Side-chain swaps in a minibinder against a Deinococcus globin

The target is a globin from Deinococcus, and the sequence used here may represent one domain of the protein. The site is mostly helical, with adjoining loops, and combines charged side chains with nonpolar ones. The binder is a helical minibinder of 75 residues. All structures and binding outcomes that follow come from computation, and none has been measured.

Target sequence: MTLPLTHPDALFARLGDETLRRVLWAFYARAVQDDQLGPVFTRKLGPFPRGGWPLHIARLEGFWRAVTGGPSAYRGQPGPAHADLGIGAAHFDRWLTLWEETLREHLGPAEAQALLTLAGRMRVNLERHARPFPPPTQETP

Starting binder: NNEGMTLEQYPTRIKELIYDLVFMIKTYKRHKKITEKSGDPEELKNLKYMKEAIKEIYDDILEATEEYIEALEAQ

Here is the predicted structure of the unmutated complex.
């Protein structure tokens, strides 16, 4: 595979299923021990790594395959496309910090930056899903 | 699981569990094939947790079905 790493459709070809799975499991193992995120995840999913965790991680793996150009493994939303985390903006900031730490532990700099950039774009979408359908102009300070 | 569920919500709940089950089995099979080649101990452990979760979804389907039957009989 010779596609540029910076192209979203090429990133999965460089990562592969095994790497993506490893990163996601490592991330959630870290998140569950975090003082801020851990209680939120544990209340929703139960004690890591049992209960709802394997399904949650599998759903996230399917999502990340799709956004990184993986082959047809996640084409619609045969279940939730995103887990509803039920968390506020400060939790999103903490989430991104732990995501970056995990990525840098497991990946080279280019791959880590690419996945971090994708997660930053997703943060905006996750914040919108955390509240009711907002009117277009409510967000002025 | 069944706290505050109306009788009409049980079929939807059961359908959602079946979708989850099918999704997990497909994901498990894909990962099992890859992991059997690599033999990575950490990945083998993650596969075990996935297999356990699949069994738990089977149990949840059975439980939800039994609760549905009880709710129908209580009418």
């Amino acid at each position: 595979m010779t596609l540029p790493l910076t192209h979203p459709d090429a990133l999965f070809a460089r990562l592969g299923d095994e790497t993506l799975r490893r990163v996601l499991w490592a991330f959630y193992a870290r998140a569950v021990q975090d003082d801020q995120l851990g209680p939120v995840f544990t209340r929703k999913l139960g004690p890591f790594p049992r209960g709802g965790w394997p399904l949650h991680i599998a759903r996230l793996e399917g999502f990340w395959r799709a956004v990184t150009g993986g082959p047809s493994a996640y084409r619609g939303q045969p279940g939730p496309a995103h887990a509803d985390l039920g968390i506020g903006a400060a939790h999103f900031d903490r989430w991104l910090t732990l995501w970056e730490e995990t990525l840098r532990e497991h990946l080279g700099p280019a791959e880590a930056q690419a996945l971090l950039t994708l997660a930053g774009r997703m943060r905006v979408n996750l914040e919108r899903h955390a509240r009711p359908f907002p009117p277009p102009t409510q967000e002025t300070p | 699981n069944n706290e505050g569920m109306t009788l009409e919500q049980y079929p939807t709940r059961i359908k959602e569990l079946i979708y989850d089950l099918v999704f997990m089995i497909k994901t498990y099979k894909r990962h099992k094939k890859i992991t059997e080649k690599s033999g990575d101990p950490e990945e083998l452990k993650n596969l075990k947790y996935m297999k356990e979760a699949i069994k738990e979804i089977y149990d949840d389907i059975l439980e939800a079905t039994e609760e549905y039957i009880e709710a129908l009989e209580a009418q």

In the starting model, the binder's first helix lies across target Pro54, Leu55, Ala58 and Arg59 and extends toward Asp17, Glu18 and Glu61. Its second helix meets target Arg21, Trp25, Pro49 and Arg50. Each step alters the binder and is compared with the baseline, the best design up to that point.

The first step is Glu43→Phe, in the second helix, where the glutamate rests against target Arg21 and forms a salt bridge with it. The swap is predicted to make the binder bind better, and it enters the baseline. The ring lies against target Glu18, Arg21 and Arg22. Elsewhere, binder His31 gains a backbone hydrogen bond with target Arg21, and binder Asp40 pairs with target Arg22. Long charged side chains have nonpolar stems, and covering these may be worth more than an exposed ion pair.

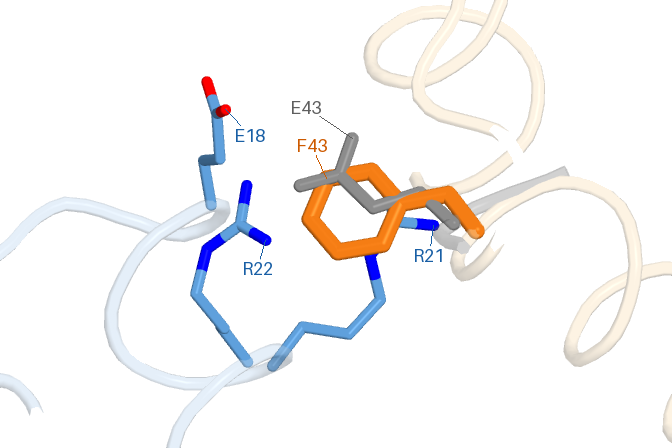
Glu43→Phe beside target Glu18, Arg21 and Arg22, with the old side chain in gray, the new one in orange and target residues in blue. The close-ups each come from a single predicted structure, whose polar contacts are dashed; a bond that most other predictions lack is treated as absent in the text.

Phe43→Asp replaces that ring, and its packing on target Glu18, Arg21 and Arg22, with a short acid. It would seem that this leaves predicted affinity lower. Aspartate forms salt bridges with both arginines but sits near the like charge of Glu18, and hydrogen bonds from binder His31 and Thr35 to target Arg21 are lost. Both acids trail phenylalanine, suggesting that this position rewards surface coverage over charge pairing.

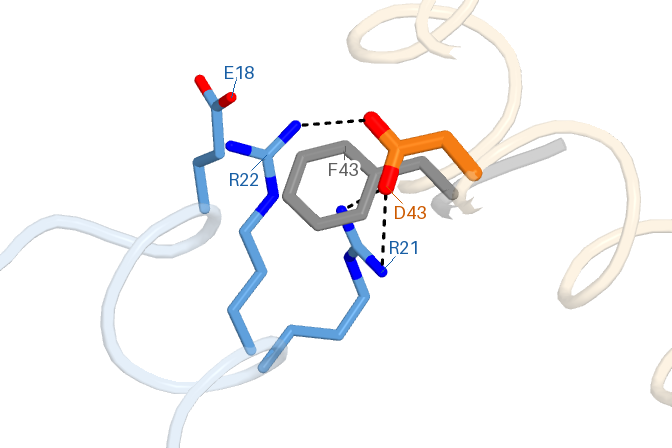
Phe43→Asp with target Glu18, Arg21 and Arg22.

Tyr19→Ala/Phe23→Leu/Arg30→Tyr/His31→Ser alters the first helix. In the baseline, Tyr19 touches target Tyr74, and Phe23 lies on target Ala58, Arg59 and Tyr74. Arg30 pairs with target Asp17 and Glu61 while lying near Arg65, and His31 hydrogen-bonds to target Arg21 and Glu61. All told, the variant is expected to bind more weakly. Ala19 and Leu23 do not reach target Tyr74, Tyr30 offers target Asp17 a hydrogen bond in place of a salt bridge, and Ser31 retains target Arg21 but loses Glu61. Any of these losses could contribute.

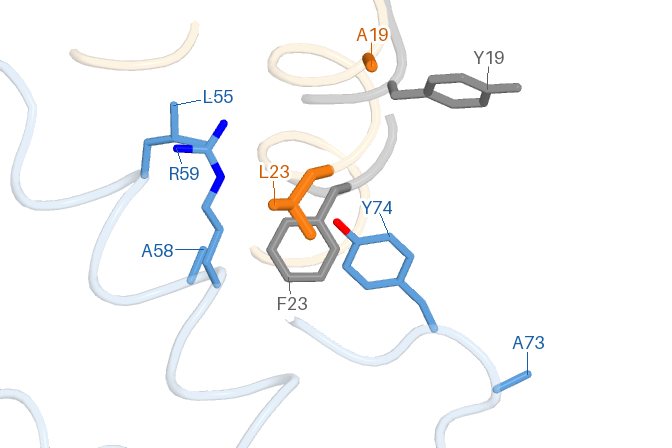
Phe23→Leu and Tyr19→Ala with target Leu55, Ala58, Arg59, Ala73 and Tyr74.

Asp20→Ser/Phe23→Gln/His31→Gln/Ile34→Phe involves the same helix. Asp20 rests on target Leu55 and pairs with Arg59, Ile34 lies against target Asp17 and Glu18, and Phe23 and His31 make the contacts just described. The model has this variant binding far worse. It yields no reliable placement on the target, so new contacts cannot be described, nor the loss assigned to one swap.

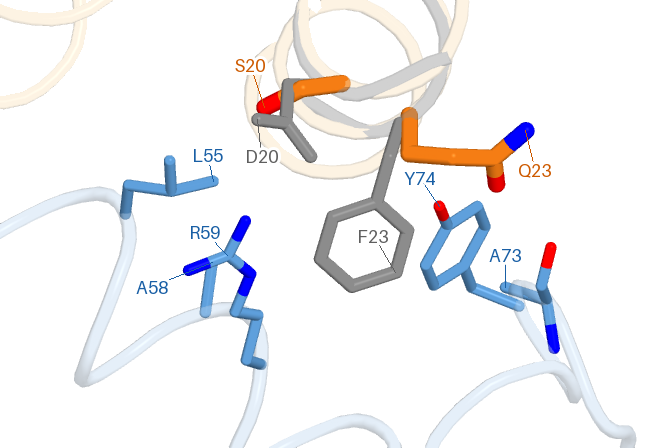
Phe23→Gln and Asp20→Ser, with the variant laid onto the earlier design's pose, near target Leu55, Ala58, Arg59 and Tyr74.

Asp20→Tyr exchanges the acid that touches target Leu55 and pairs with Arg59 for an aromatic residue. Computed affinity appears lower. Tyrosine lies against both target residues but cannot form the salt bridge. Here, unlike at binder position 43, the charge seems to be worth more than a ring.

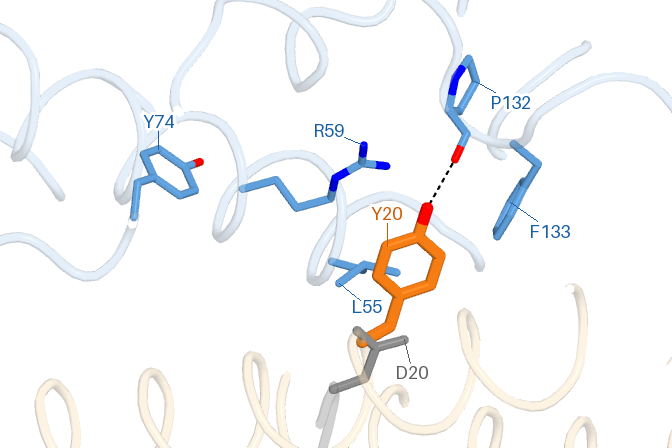
Asp20→Tyr with target Leu55, Arg59, Tyr74, Pro132 and Phe133.

Met50→Tyr changes a second-helix residue that only grazes target Trp25 and Pro54. Overall, predicted binding is about the same, and methionine stays. Tyrosine contacts both residues and hydrogen-bonds to Trp25, while binder Phe23 gains contact with target Leu55 and binder Tyr49 with target Trp25. Binder Arg30, however, loses its salt bridge to target Asp17, which may offset these gains.

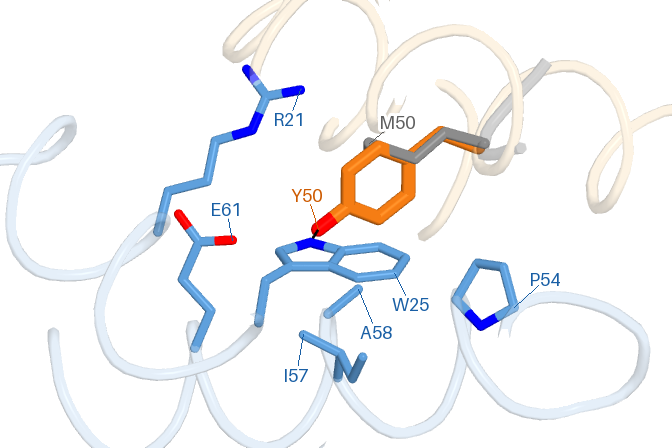
Met50→Tyr with surrounding target residues, including Trp25 and Pro54.

Phe23→Gln, now made alone, puts an amide where the ring lies on target Ala58, Arg59 and Tyr74. The prediction is that it makes the binder bind far worse. Glutamine keeps no lasting target contact, and the salt bridge between binder Arg30 and target Asp17 disappears. The ring probably serves as a hydrophobic anchor, and its removal could by itself account for the large drop in the earlier variant containing this swap.

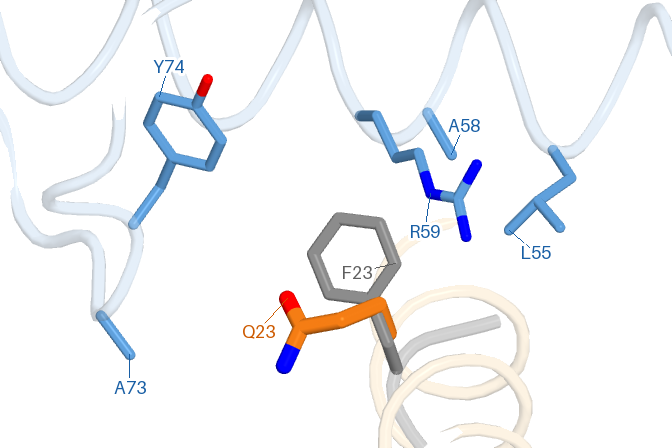
Phe23→Gln with target Leu55, Ala58, Arg59, Ala73 and Tyr74.

Met24→Gln alters the neighbouring residue, which sits on target Pro54 and Leu55. It would seem that this leaves modelled affinity far lower, and the binder can no longer be placed with confidence. Glutamine is close to methionine in size, so polarity is the likely cause: an amide pressed against proline and leucine side chains gives up water without finding hydrogen-bond partners.

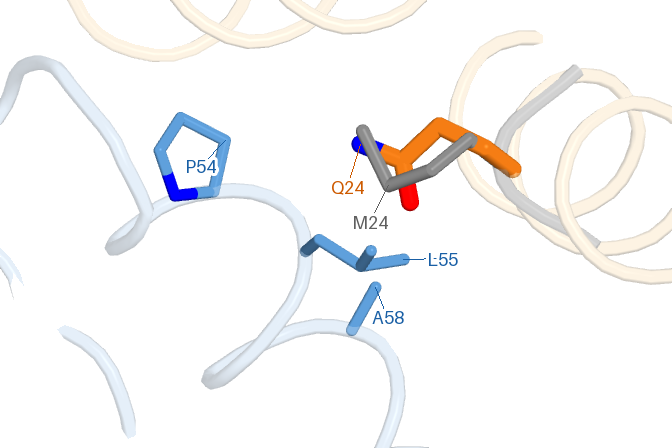
Met24→Gln with target Pro54, Leu55 and Ala58.

Asn46→Gln lengthens a second-helix amide that rests on target Trp25. On balance, the variant is predicted to bind more strongly, and it becomes the baseline. Glutamine keeps the tryptophan contact and adds a hydrogen bond to target Arg21. The extra methylene plausibly lets one side chain reach both residues.

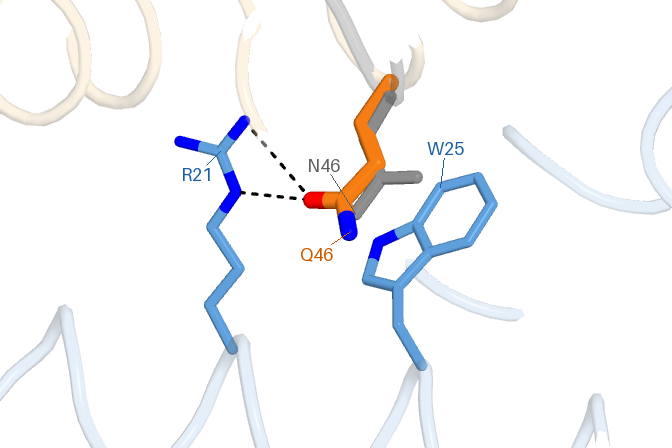
Asn46→Gln with target Arg21 and Trp25.

Thr27→Ala/His31→Phe/Phe43→Asp/Gln46→Asn spans both helices. Thr27 rests on target Ala58, while His31, Phe43 and Gln46 all engage target Arg21, with His31 also bonding to target Glu61. In the model, these swaps make the binder bind far worse. Ala27 only brushes the target, Phe31 touches target Arg21 without hydrogen bonds, Asp43 pairs with target Arg22 but sits near Glu18, and Asn46 keeps only target Trp25. Binder Thr35, Tyr19 and Phe23 also lose contacts. Dismantling the network around target Arg21 is a likely cause, and the residues placed at 43 and 46 have each already proved less favorable in single swaps.

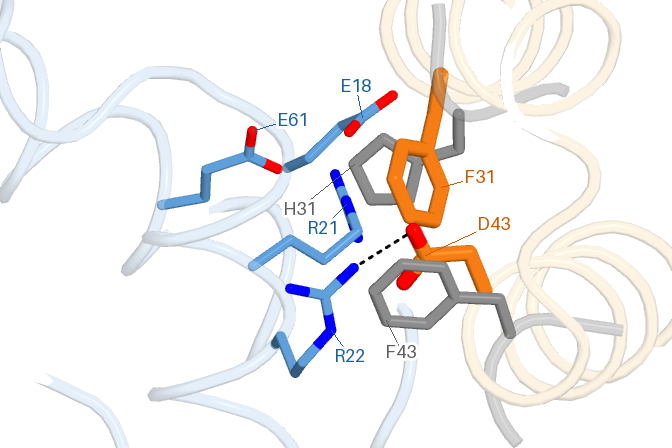
Phe43→Asp and His31→Phe with target Glu18, Arg21, Arg22 and Glu61.

Tyr10→Phe removes a hydroxyl from a first-helix residue with no persistent target contact. Predicted affinity seems to remain about where it was, and the swap is not kept. Phenylalanine also stays clear of the target. Binder Tyr19 loses a hydrogen bond to the backbone of target Arg75, apparently at little cost.

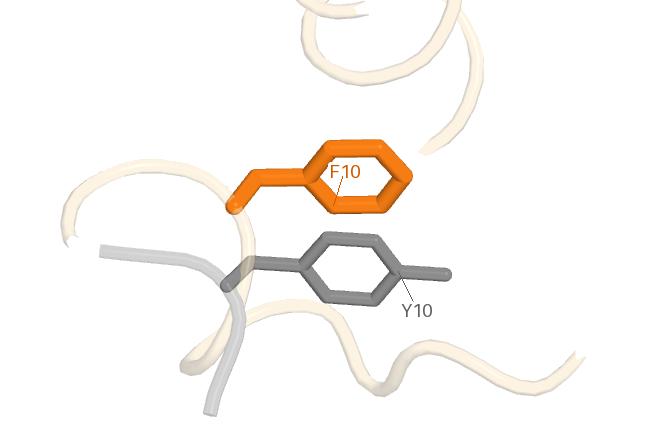
Tyr10→Phe, with no target residue close enough to be drawn.

Ile57→Ala shortens a second-helix residue that makes only slight contact with target Leu55. All told, the variant is computed to bind more weakly. Alanine has no steady contact with the target, binder Met24 loses its packing on target Pro54, and binder Tyr19 loses its bond to target Arg75. The isoleucine may act indirectly, supporting the side chains that cover the nonpolar patch.

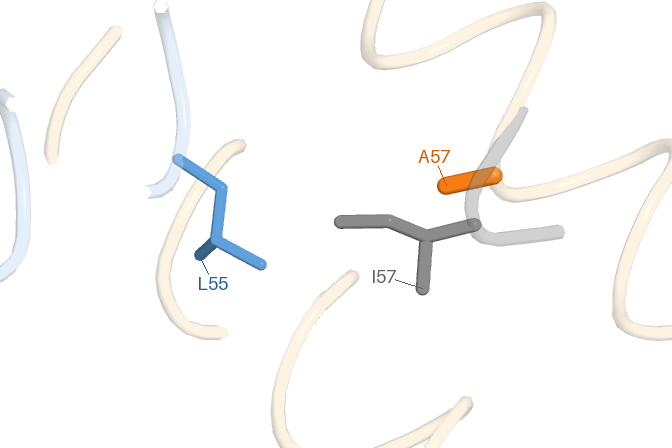
Ile57→Ala with target Leu55.

Leu47→Val trims a second-helix residue that just reaches target Arg21. The binder is predicted to bind much as before, and leucine is retained. Valine touches the arginine just as lightly, and binder Arg30 gains some packing on target Asp17. Such a marginal contact appears to tolerate a smaller aliphatic side chain.

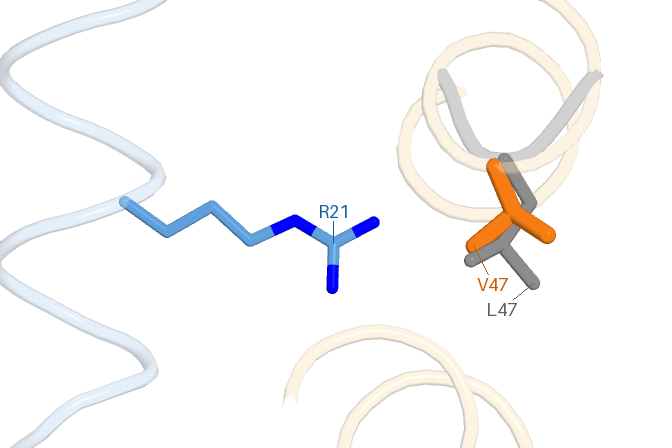
Leu47→Val with target Arg21.

Tyr19→Arg replaces a ring that, in the current baseline, lies on target Arg75 and hydrogen-bonds to the backbones of Ala73 and Arg75. It would seem that expected affinity is left about where it was, so the baseline stands. Arginine makes no lasting target contact, and binder Phe23 loses touch with target Tyr74. Contacts with this stretch of the target probably contribute little.

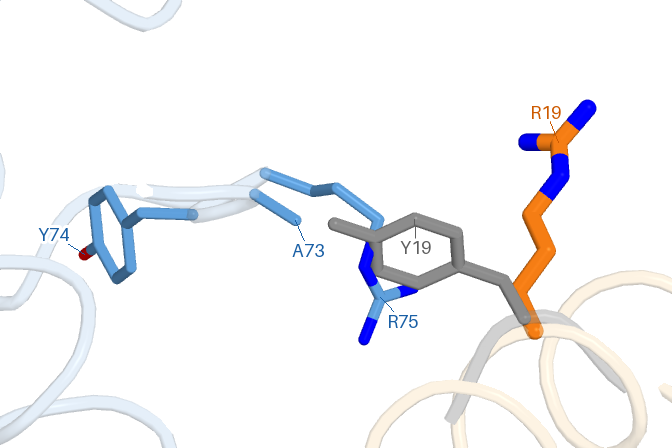
Tyr19→Arg with target Ala73, Tyr74 and Arg75.

Phe23→Leu/Met24→Val/Gln46→Glu/Glu52→Pro changes both helices. Phe23 covers target Ala58, Arg59 and Tyr74, and Met24 covers target Pro54 and Leu55. Gln46 links target Arg21 and Trp25, and Glu52 pairs with target Arg50. Taken together, the swaps give a variant predicted to bind far more weakly. Leu23 loses target Tyr74, Val24 loses target Pro54, and Pro52 gives up the salt bridge, although Glu46 forms one with target Arg21. Thinner hydrophobic packing and a proline within a helix are both plausible causes, but this step cannot separate them.

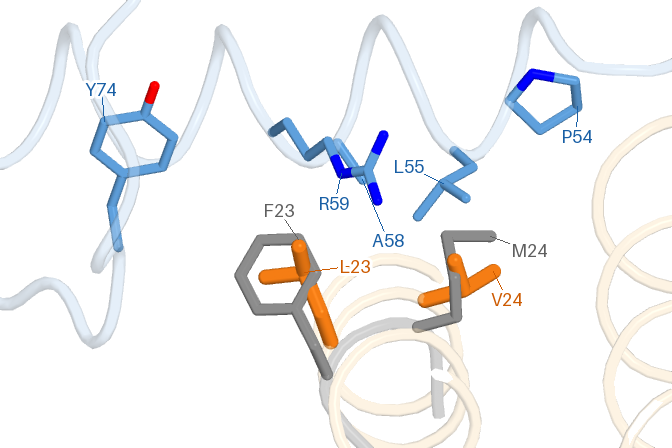
Phe23→Leu and Met24→Val with target Pro54, Leu55, Ala58, Arg59 and Tyr74.

In Tyr10→Phe/Ile18→Thr/Arg30→Lys/Leu44→Tyr, only Arg30 starts in steady contact with the target, pairing with Asp17 and Glu61 while lying against the like-charged Arg65. The swaps are predicted to make the binder bind better, and all are carried forward. Lys30 packs and pairs with target Asp17, loses Glu61 and remains near Arg65, while the other new residues make no steady target contact. The contacts do not explain the gain. Tyr10→Phe made little difference alone, and none of the others is tested singly.

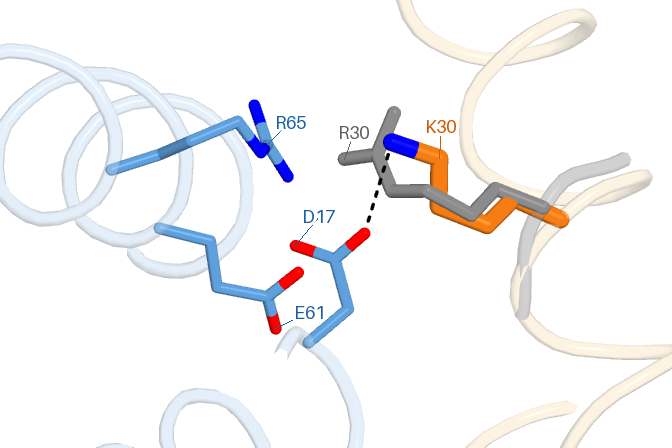
Arg30→Lys with target Asp17, Glu61 and Arg65.

This variant is the best design of the series, with a confidently modelled interface and far better predicted binding than the start. It carries Tyr10→Phe/Ile18→Thr/Arg30→Lys/Glu43→Phe/Leu44→Tyr/Asn46→Gln.

Final binder: NNEGMTLEQFPTRIKELTYDLVFMIKTYKKHKKITEKSGDPEFYKQLKYMKEAIKEIYDDILEATEEYIEALEAQ

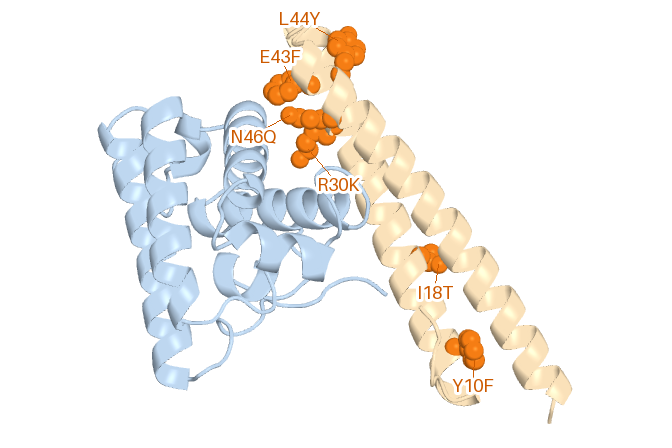
The whole final complex, with the target in pale blue, the binder in pale orange and the side chains that differ from the start as orange spheres.

Against this globin, the predictions favor large nonpolar side chains over target Pro54, Leu55, Ala58 and the stem of Arg59, supplied by binder Phe23 and Met24 and probably supported by Ile57. Beside them, they favor an acid at binder position 20 to pair with target Arg59. Around target Arg21, they favor an aromatic ring at binder position 43 and a glutamine at 46 that also reaches target Trp25. Binder His31, Lys30 and Glu52 provide polar contacts to target Glu61, Asp17 and Arg50 respectively, though their individual worth is untested. Binder positions 10, 19, 47 and 50 tolerate the single swaps tried. The changes to avoid, on these predictions, are a polar amide at 23 or 24, an acid at 43, a ring in place of the charge at 20, and a shortened side chain at 46 or 57.